The target is glucosyl-3-phosphoglycerate synthase from Bacillota.

Target sequence: MPVAAVIPAYNEEKTVGNILQLLKSISLIDEIILVSDGSTDNTAYIGRSYDVSVIELPQNRGKVGAVMCGVKSTNANVILLLDADLVGLKKEHVYDLLLPVLKGESDMTIGVFKNGRGATDLAQKIAPFLSGQRALQRWVFDKLKDYNVKDYGLEMALTIIAKKENLRVKTVVLNELTHVMKEEKRGFIIGVASRIKMYWDILTCMLKLKLEVF

Starting nanobody, numbered sequentially along its chain: EVQLVESGGGLVEAGGSLRLSCVASGLTSSIYVMAWFRQVPGQEREFVSHIFWRRGRTYYADSVKGRFTISRDNAKNAMYLQMNELKPDDTAVYYCAAKTLYYRLSSPDEPVYFWGQGTQVTVSS

Modelled complex:
Amino acid sequence: MPVAAVIPAYNEEKTVGNILQLLKSISLIDEIILVSDGSTDNTAYIGRSYDVSVIELPQNRGKVGAVMCGVKSTNANVILLLDADLVGLKKEHVYDLLLPVLKGESDMTIGVFKNGRGATDLAQKIAPFLSGQRALQRWVFDKLKDYNVKDYGLEMALTIIAKKENLRVKTVVLNELTHVMKEEKRGFIIGVASRIKMYWDILTCMLKLKLEVF
Amino acid sequence: EVQLVESGGGLVEAGGSLRLSCVASGLTSSIYVMAWFRQVPGQEREFVSHIFWRRGRTYYADSVKGRFTISRDNAKNAMYLQMNELKPDDTAVYYCAAKTLYYRLSSPDEPVYFWGQGTQVTVSS
């Protein structure tokens, strides 16, 4: 069963190389696809040095568009989604995401971070909705047009589809894996504002979905 | 740019065999995947088979698995599709396609494959 890793990236030159290097060492992955969504730094240039598929878009059009571009570029049956800003990615994480889907035990896996439990009870309940680390059957992406993804973030839309299509979903804890914190790059005030906006956007989206999804 | 030329199509009776060829030219050192698609008028193109150019790993659509075999000759920049046990449902225009390692696209909706002109395969009952 062909497996493609799709990695959407916007200005992730500091982390993308390590992710690609790890993924190339995993024989379960047939195709690695980096989609540079309008990056202005060396993200795409670095990707080209790793002998992986690189798609460069001229402007940032958002994660949904970048992911769909990557998915359309392959005929793989199983898609591994990973963010380009991960720190601490290991082969174990990738196997934990892929194997349940490849064995037919699950239709989708959702990776959650162990340290993502630290902020609030609300954050813990919504972390699966937000995870960019997933493995899933390709056909699930065909359902995205049915839900007008412009109204939802990609991760939320995939979670809703999983519920409505009665998919077998397995949550996988990804120990010692995290994102580069935007606060470290943008300063405290911008980071705090971004977190507040993120929680507000999530709450608004859940209310639109009648909260019964989870 | 990559240019693709298909050959080997034609008319064959049900149960028969055909071998399609596709020769690539241009910037062939960057080819990552080569594939066969087919299209019946009024329908979307259907994936048939692909081969990863360097590793040689192959994949087939369920509808052709066990009957069709994809292969390559990297020295000739050629890809082949051996089609056995042909059925009337296999009647279509068969397209060779290639995907390279790097693309700069104007929009996310642009196709990433380079396409040949197609070759007609007709399977009579």

Every structure and effect on binding here is computed rather than measured.

## Mutant 1

Problem: Would p.Ser106Phe help or hurt the interaction with the target?

Solution: It is predicted to hurt. In the binder's CDR3 loop, Ser106 grazes target Pro58, whereas Phe106 makes a backbone hydrogen bond to target Arg61. These contacts do not explain the decline.

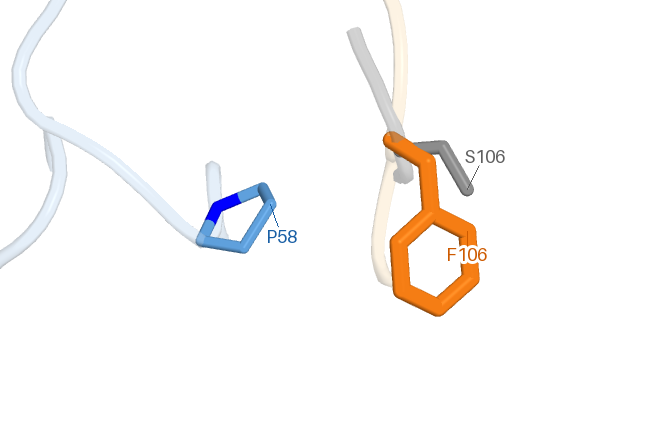
p.Ser106Phe beside target Pro58, with the old side chain gray, the new one orange and the target blue. Only one of the repeated predictions is pictured each time, with dashes for its possible hydrogen bonds; a bond that most other predictions lack is treated as absent in the text.

## Mutant 2

Problem: Would p.Ser30Asp/p.Thr100Val/p.Ser107Asp make the binder better?

Solution: Probably, yes, and this becomes the best design so far. Binder position 30 (CDR1) still lacks steady contact, 100 still brushes target Ser53, and 107 loses its light touch on target Leu57 and Arg61. Elsewhere, binder Tyr32, Arg57 and Lys99 gain hydrogen bonds, while Tyr113 loses one and Leu105 loses some packing. The benefit may be indirect, and no single mutation can take credit.

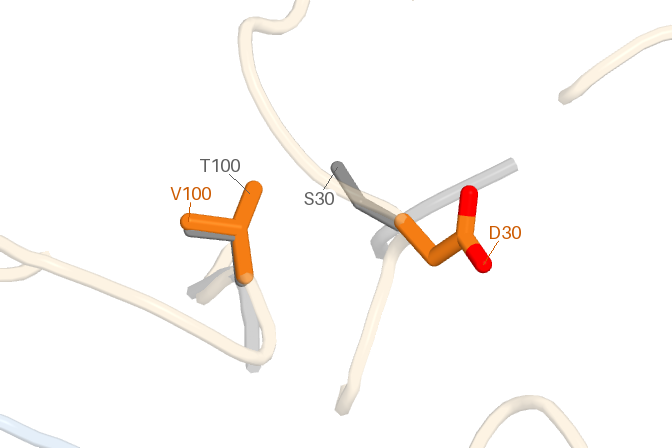
p.Thr100Val and p.Ser30Asp, with no target residue near enough to draw.

## Mutant 3

Problem: Is p.Arg54Lys/p.Leu101Arg/p.Tyr102Ser a good or bad idea for binding?

Solution: Bad idea; predicted binding drops. Binder Lys54 (CDR2) preserves the salt bridge to target Asp51. Arg101 trades packing on target Asp51 and Val52 for hydrogen bonds to the target backbone. Ser102 retains target Arg48 but loses Val54 and Glu56, so lost packing may outweigh the new bonds.

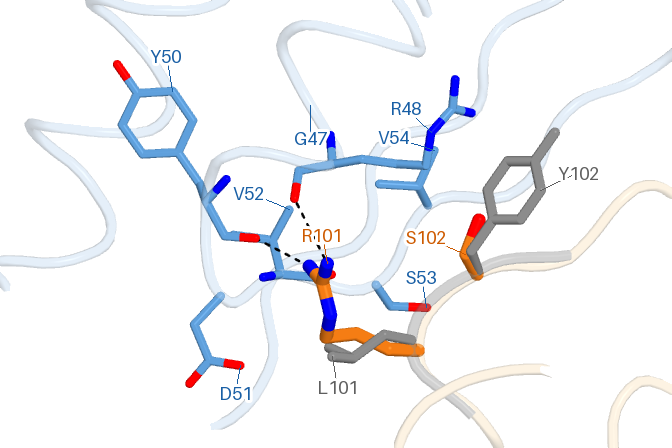
p.Leu101Arg and p.Tyr102Ser near target Arg48, Asp51, Val52 and Val54.

## Mutant 4

Problem: Would p.Tyr32Asn/p.Val100Thr/p.Tyr103Arg help or hurt?

Solution: Neither, really, in the model. Binder Tyr32 (CDR1) packs against target Glu31 and Ser53 and hydrogen-bonds to the Ile32 backbone, while the smaller Asn32 only skims that surface. Binder positions 100 and 103 keep their contacts. Opposing effects may cancel, and the mutant is set aside.

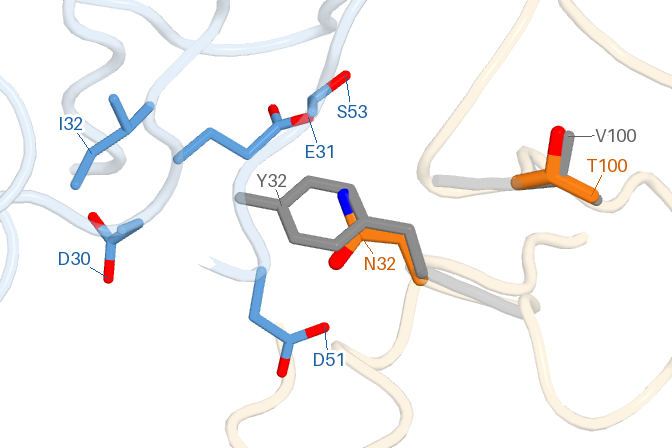
p.Tyr32Asn and p.Val100Thr near target Glu31, Ile32 and Ser53.

## Mutant 5

Problem: Would p.Tyr59Lys/p.Tyr102Arg/p.Tyr103His improve the binder?

Solution: Probably not; it looks far worse. Binder Lys59 (CDR2) gains a salt bridge to target Asp30 but leaves Pro2, and His103 adds packing on target Ile55. Arg102 loses target Val54 and Glu56 and puts positive charge against target Arg48, a plausible source of harm.

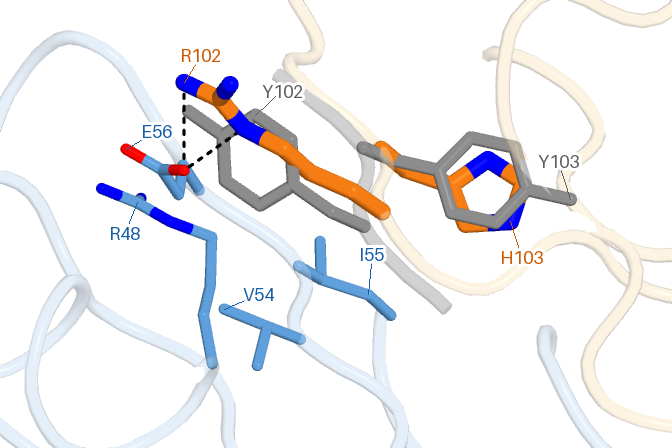
p.Tyr102Arg and p.Tyr103His with target Arg48, Val54, Ile55 and Glu56.

## Mutant 6

Problem: What about p.Arg104Ile: good idea or bad?

Solution: Neither; predicted binding holds steady, and Arg104 stays. This CDR3 position exchanges a salt bridge with target Glu56 for nonpolar packing on target Pro58, apparently an even trade.

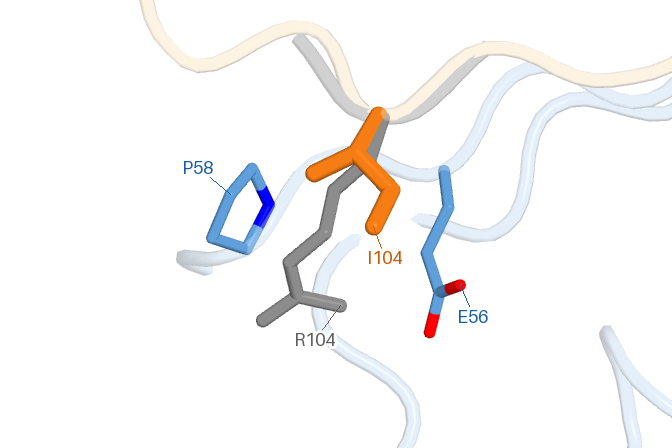
p.Arg104Ile with target Glu56 and Pro58.

## Mutant 7

Problem: Would p.Tyr103Arg alone help or hurt the interaction?

Solution: It is predicted to help, giving a new best design so far. Either residue pairs its backbone with target strand residues Val54 and Glu56. The gains lie elsewhere: binder Leu105 and Val112 pack against target Leu57 and Ile55, respectively, and binder Tyr113 regains its hydrogen bond to target Asn75. Arginine may let CDR3 settle better, a benefit perhaps masked by its companions in mutant 4.

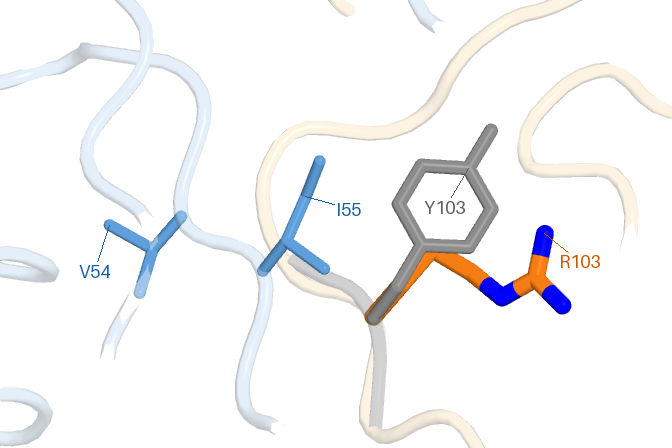
p.Tyr103Arg beside target Val54 and Ile55.

## Mutant 8

Problem: Would p.Tyr32Val make the binder better?

Solution: Probably not; the prediction is much worse. Tyrosine covers target Glu31, Val52 and Ser53 and bonds to the Ile32 backbone, whereas valine merely grazes Ser53. It seems too short and offers no polar group. New hydrogen bonds from binder Arg55 to the target backbone do not compensate.

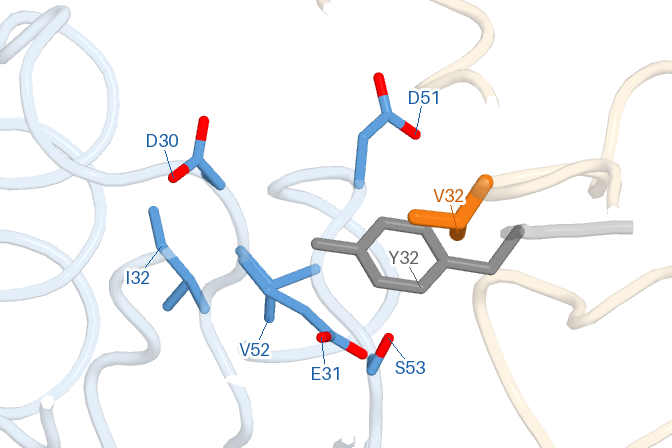
p.Tyr32Val facing target Glu31, Ile32, Val52 and Ser53.

## Mutant 9

Problem: Is p.Tyr32Phe/p.Arg54Lys/p.Arg104Asn a good or bad idea?

Solution: Bad idea; modelled binding weakens. Binder Phe32 still rests on target Glu31 and Ser53 but loses Val52 and the Ile32 hydrogen bond. Binder Lys54 keeps the salt bridge, while Asn104 gives one up. The missing hydroxyl may matter, though it is not tested alone.

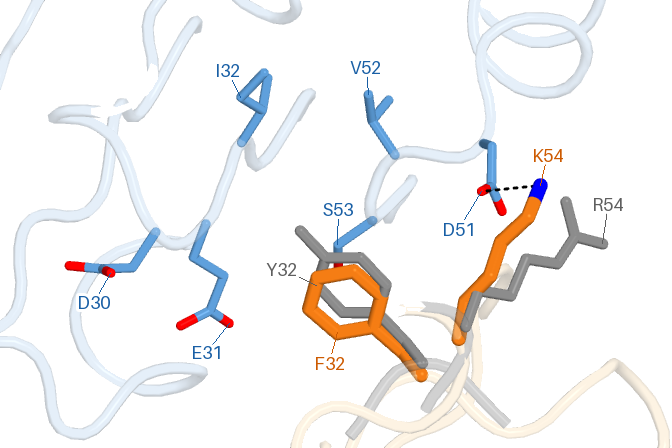
p.Tyr32Phe and p.Arg54Lys near target Glu31, Ile32, Asp51 and Ser53.

## Mutant 10

Problem: Would p.Tyr32His help or hurt?

Solution: Neither, by prediction, so Tyr32 stays. Histidine covers less of the patch, but both packs against and hydrogen-bonds to target Glu31. This suggests the site suits a ring that can also form a hydrogen bond.

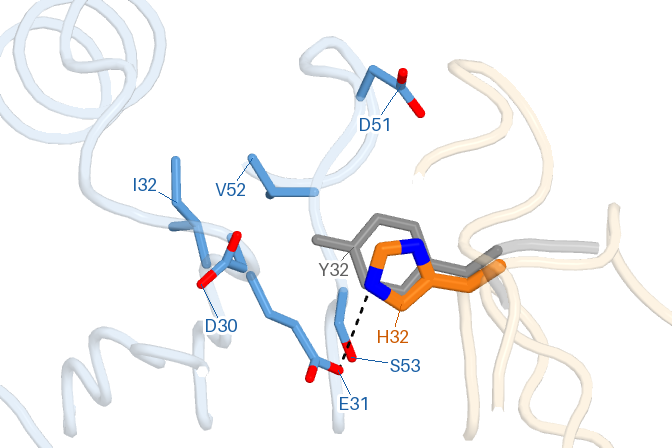
p.Tyr32His near target Glu31, Ile32 and Ser53.

## Mutant 11

Problem: Would p.Tyr59Trp improve the binder?

Solution: Probably not; it looks unchanged and is not kept. Tyrosine lies against target Pro2 and Asp30, hydrogen-bonding to the latter. Tryptophan lies on target Met1 and Pro2 instead, where its broader ring may offset the lost bond.

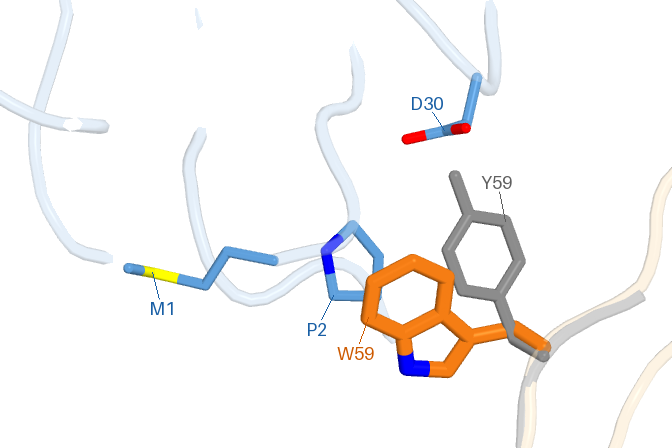
p.Tyr59Trp with target Met1, Pro2 and Asp30.

## Mutant 12

Problem: Consider p.Arg54Leu/p.Tyr102Phe/p.Arg104Lys: good or bad for binding?

Solution: Bad; computed affinity falls. Binder Leu54 loses the salt bridge to target Asp51. Phe102 keeps target Arg48 and Val54 but loses its packing and hydrogen bond with target Glu56, which Lys104 touches without a salt bridge. Weaker pairing with these acids is a likely cause, although the mutations' shares are unknown.

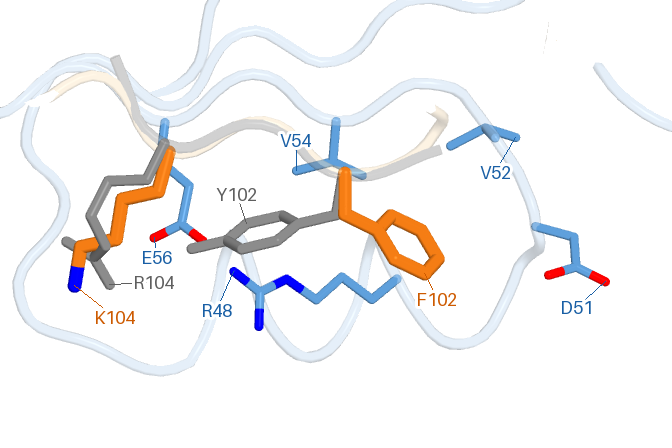
p.Tyr102Phe and p.Arg104Lys near target Arg48, Val54 and Glu56.

## Mutant 13

Problem: Would p.Arg103Glu help or hurt the interaction?

Solution: It is expected to hurt badly. The backbone hydrogen bonds to target Val54 and Glu56 disappear, and binder Val112 leaves target Ile55. Repulsion between the new carboxylate and target Glu56 may pull the paired backbones apart.

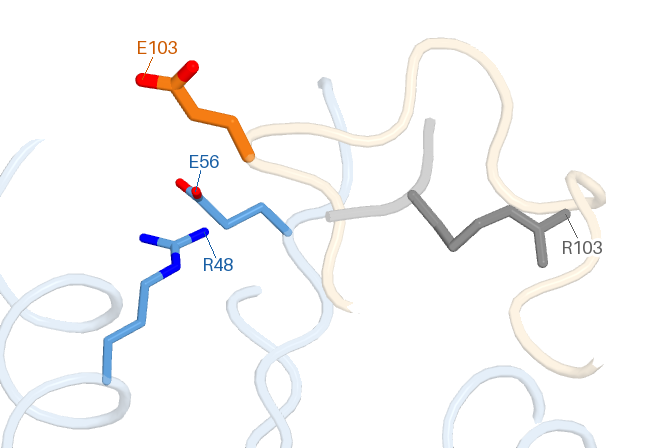
p.Arg103Glu near target Arg48 and Glu56, with the old binder laid onto the new pose.

## Mutant 14

Problem: Would p.Arg103Val make the binder better?

Solution: Probably not; it looks about the same, so Arg103 remains. Valine, which generally suits strands, preserves the backbone pairing and adds packing on target Ile55. Positive charge therefore seems unnecessary here.

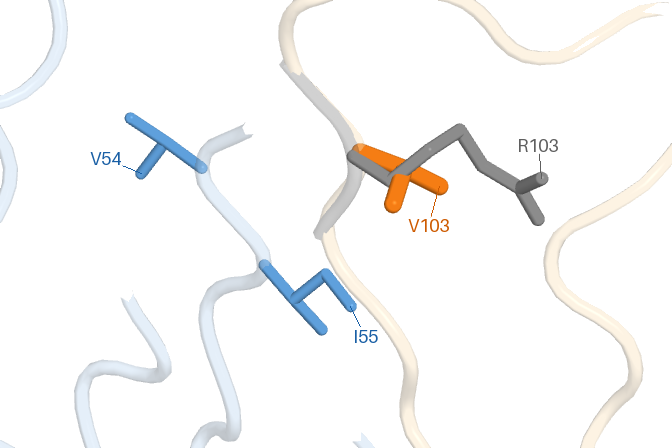
p.Arg103Val beside target Val54 and Ile55.

## Mutant 15

Problem: Is p.Arg55Asn a good or bad idea?

Solution: Neither, really; predicted binding is level, and Arg55 stays. Neither residue at this CDR2 position touches the target consistently. Binder Tyr59 loses its hold on target Asp30, at no evident cost.

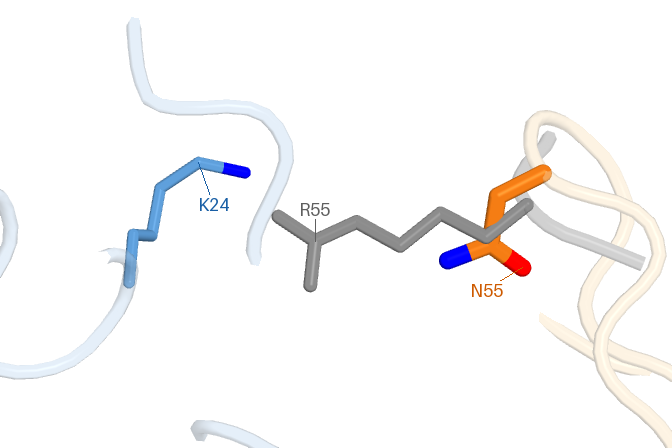
p.Arg55Asn near target Lys24.

## Mutant 16

Problem: Would p.Tyr102Met help or hurt?

Solution: It hurts greatly in the model. Methionine keeps none of tyrosine's contacts with target Arg48, Val54 and Glu56. The nanobody shifts, and its Tyr32, Phe37 and Phe52 also lose contacts, suggesting that the rigid ring and its hydroxyl anchor the whole arrangement.

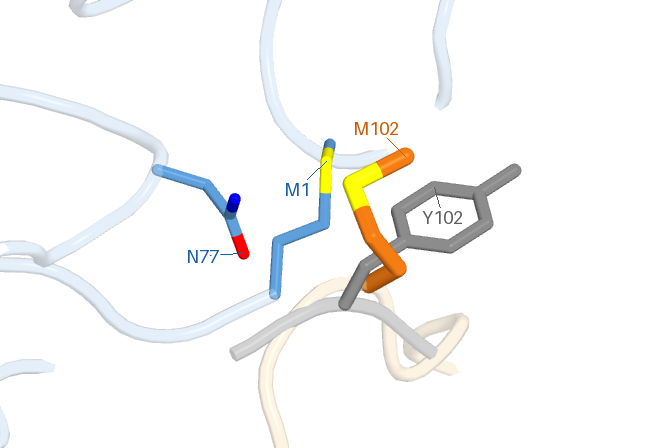
p.Tyr102Met with target Met1 and Asn77, the old binder overlaid on the new pose.

## Mutant 17

Problem: Would p.Arg54Glu/p.Arg104Gly/p.Tyr113Lys improve the binder?

Solution: Probably not; it looks far worse. The original residues form salt bridges to target Asp51 and Glu56 and a hydrogen bond to target Asn75. The mutant cannot be placed reliably, so its contacts are unknown. An acid facing Asp51 and a loop loosened by glycine are only possible explanations.

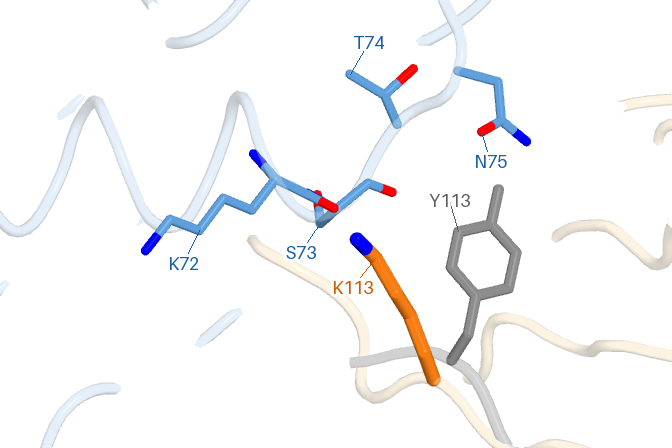
p.Tyr113Lys near target Lys72, Ser73 and Asn75, with the mutant laid onto the earlier design's pose.

## What the predictions favor

The best design overall carries p.Ser30Asp/p.Thr100Val/p.Tyr103Arg/p.Ser107Asp, from mutants 2 and 7, and is predicted to bind far better than the starting nanobody.

Final sequence: EVQLVESGGGLVEAGGSLRLSCVASGLTSDIYVMAWFRQVPGQEREFVSHIFWRRGRTYYADSVKGRFTISRDNAKNAMYLQMNELKPDDTAVYYCAAKVLYRRLSDPDEPVYFWGQGTQVTVSS

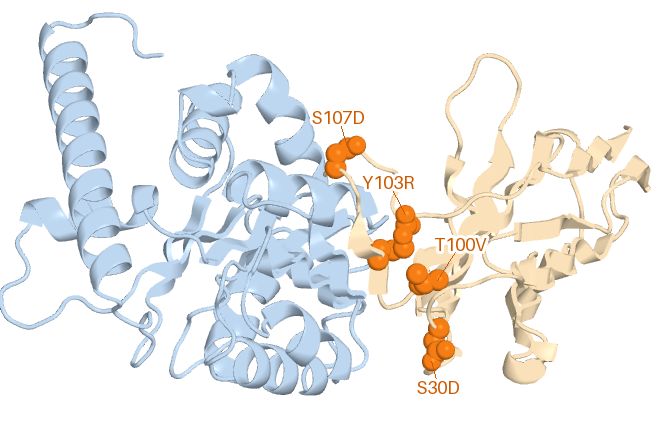
The final complex, with the target pale blue, the binder pale orange and side chains that differ from the start as orange spheres.

The predictions favor a CDR3 whose backbone, at positions 101, 103 and 105, pairs with the target strand at Val54 and Glu56. Arginine or valine suits binder position 103. Two binder rings appear central: tyrosine at 102, where every replacement occurs in a poorer mutant, and tyrosine or histidine at 32.

Around this core, binder Arg54, Arg57, Lys99 and Asp109 form modelled salt bridges with target Asp51, Asp30, Glu31 and Lys72, respectively, and binder Phe37, Phe47 and Tyr113 meet target Asn75, though none is tested alone. The binder tolerates asparagine at 55, tryptophan at 59 and isoleucine at 104.

The predictions argue against glutamate at binder position 103, a short nonpolar side chain at 32, phenylalanine at 106 and giving up the tyrosine at 102.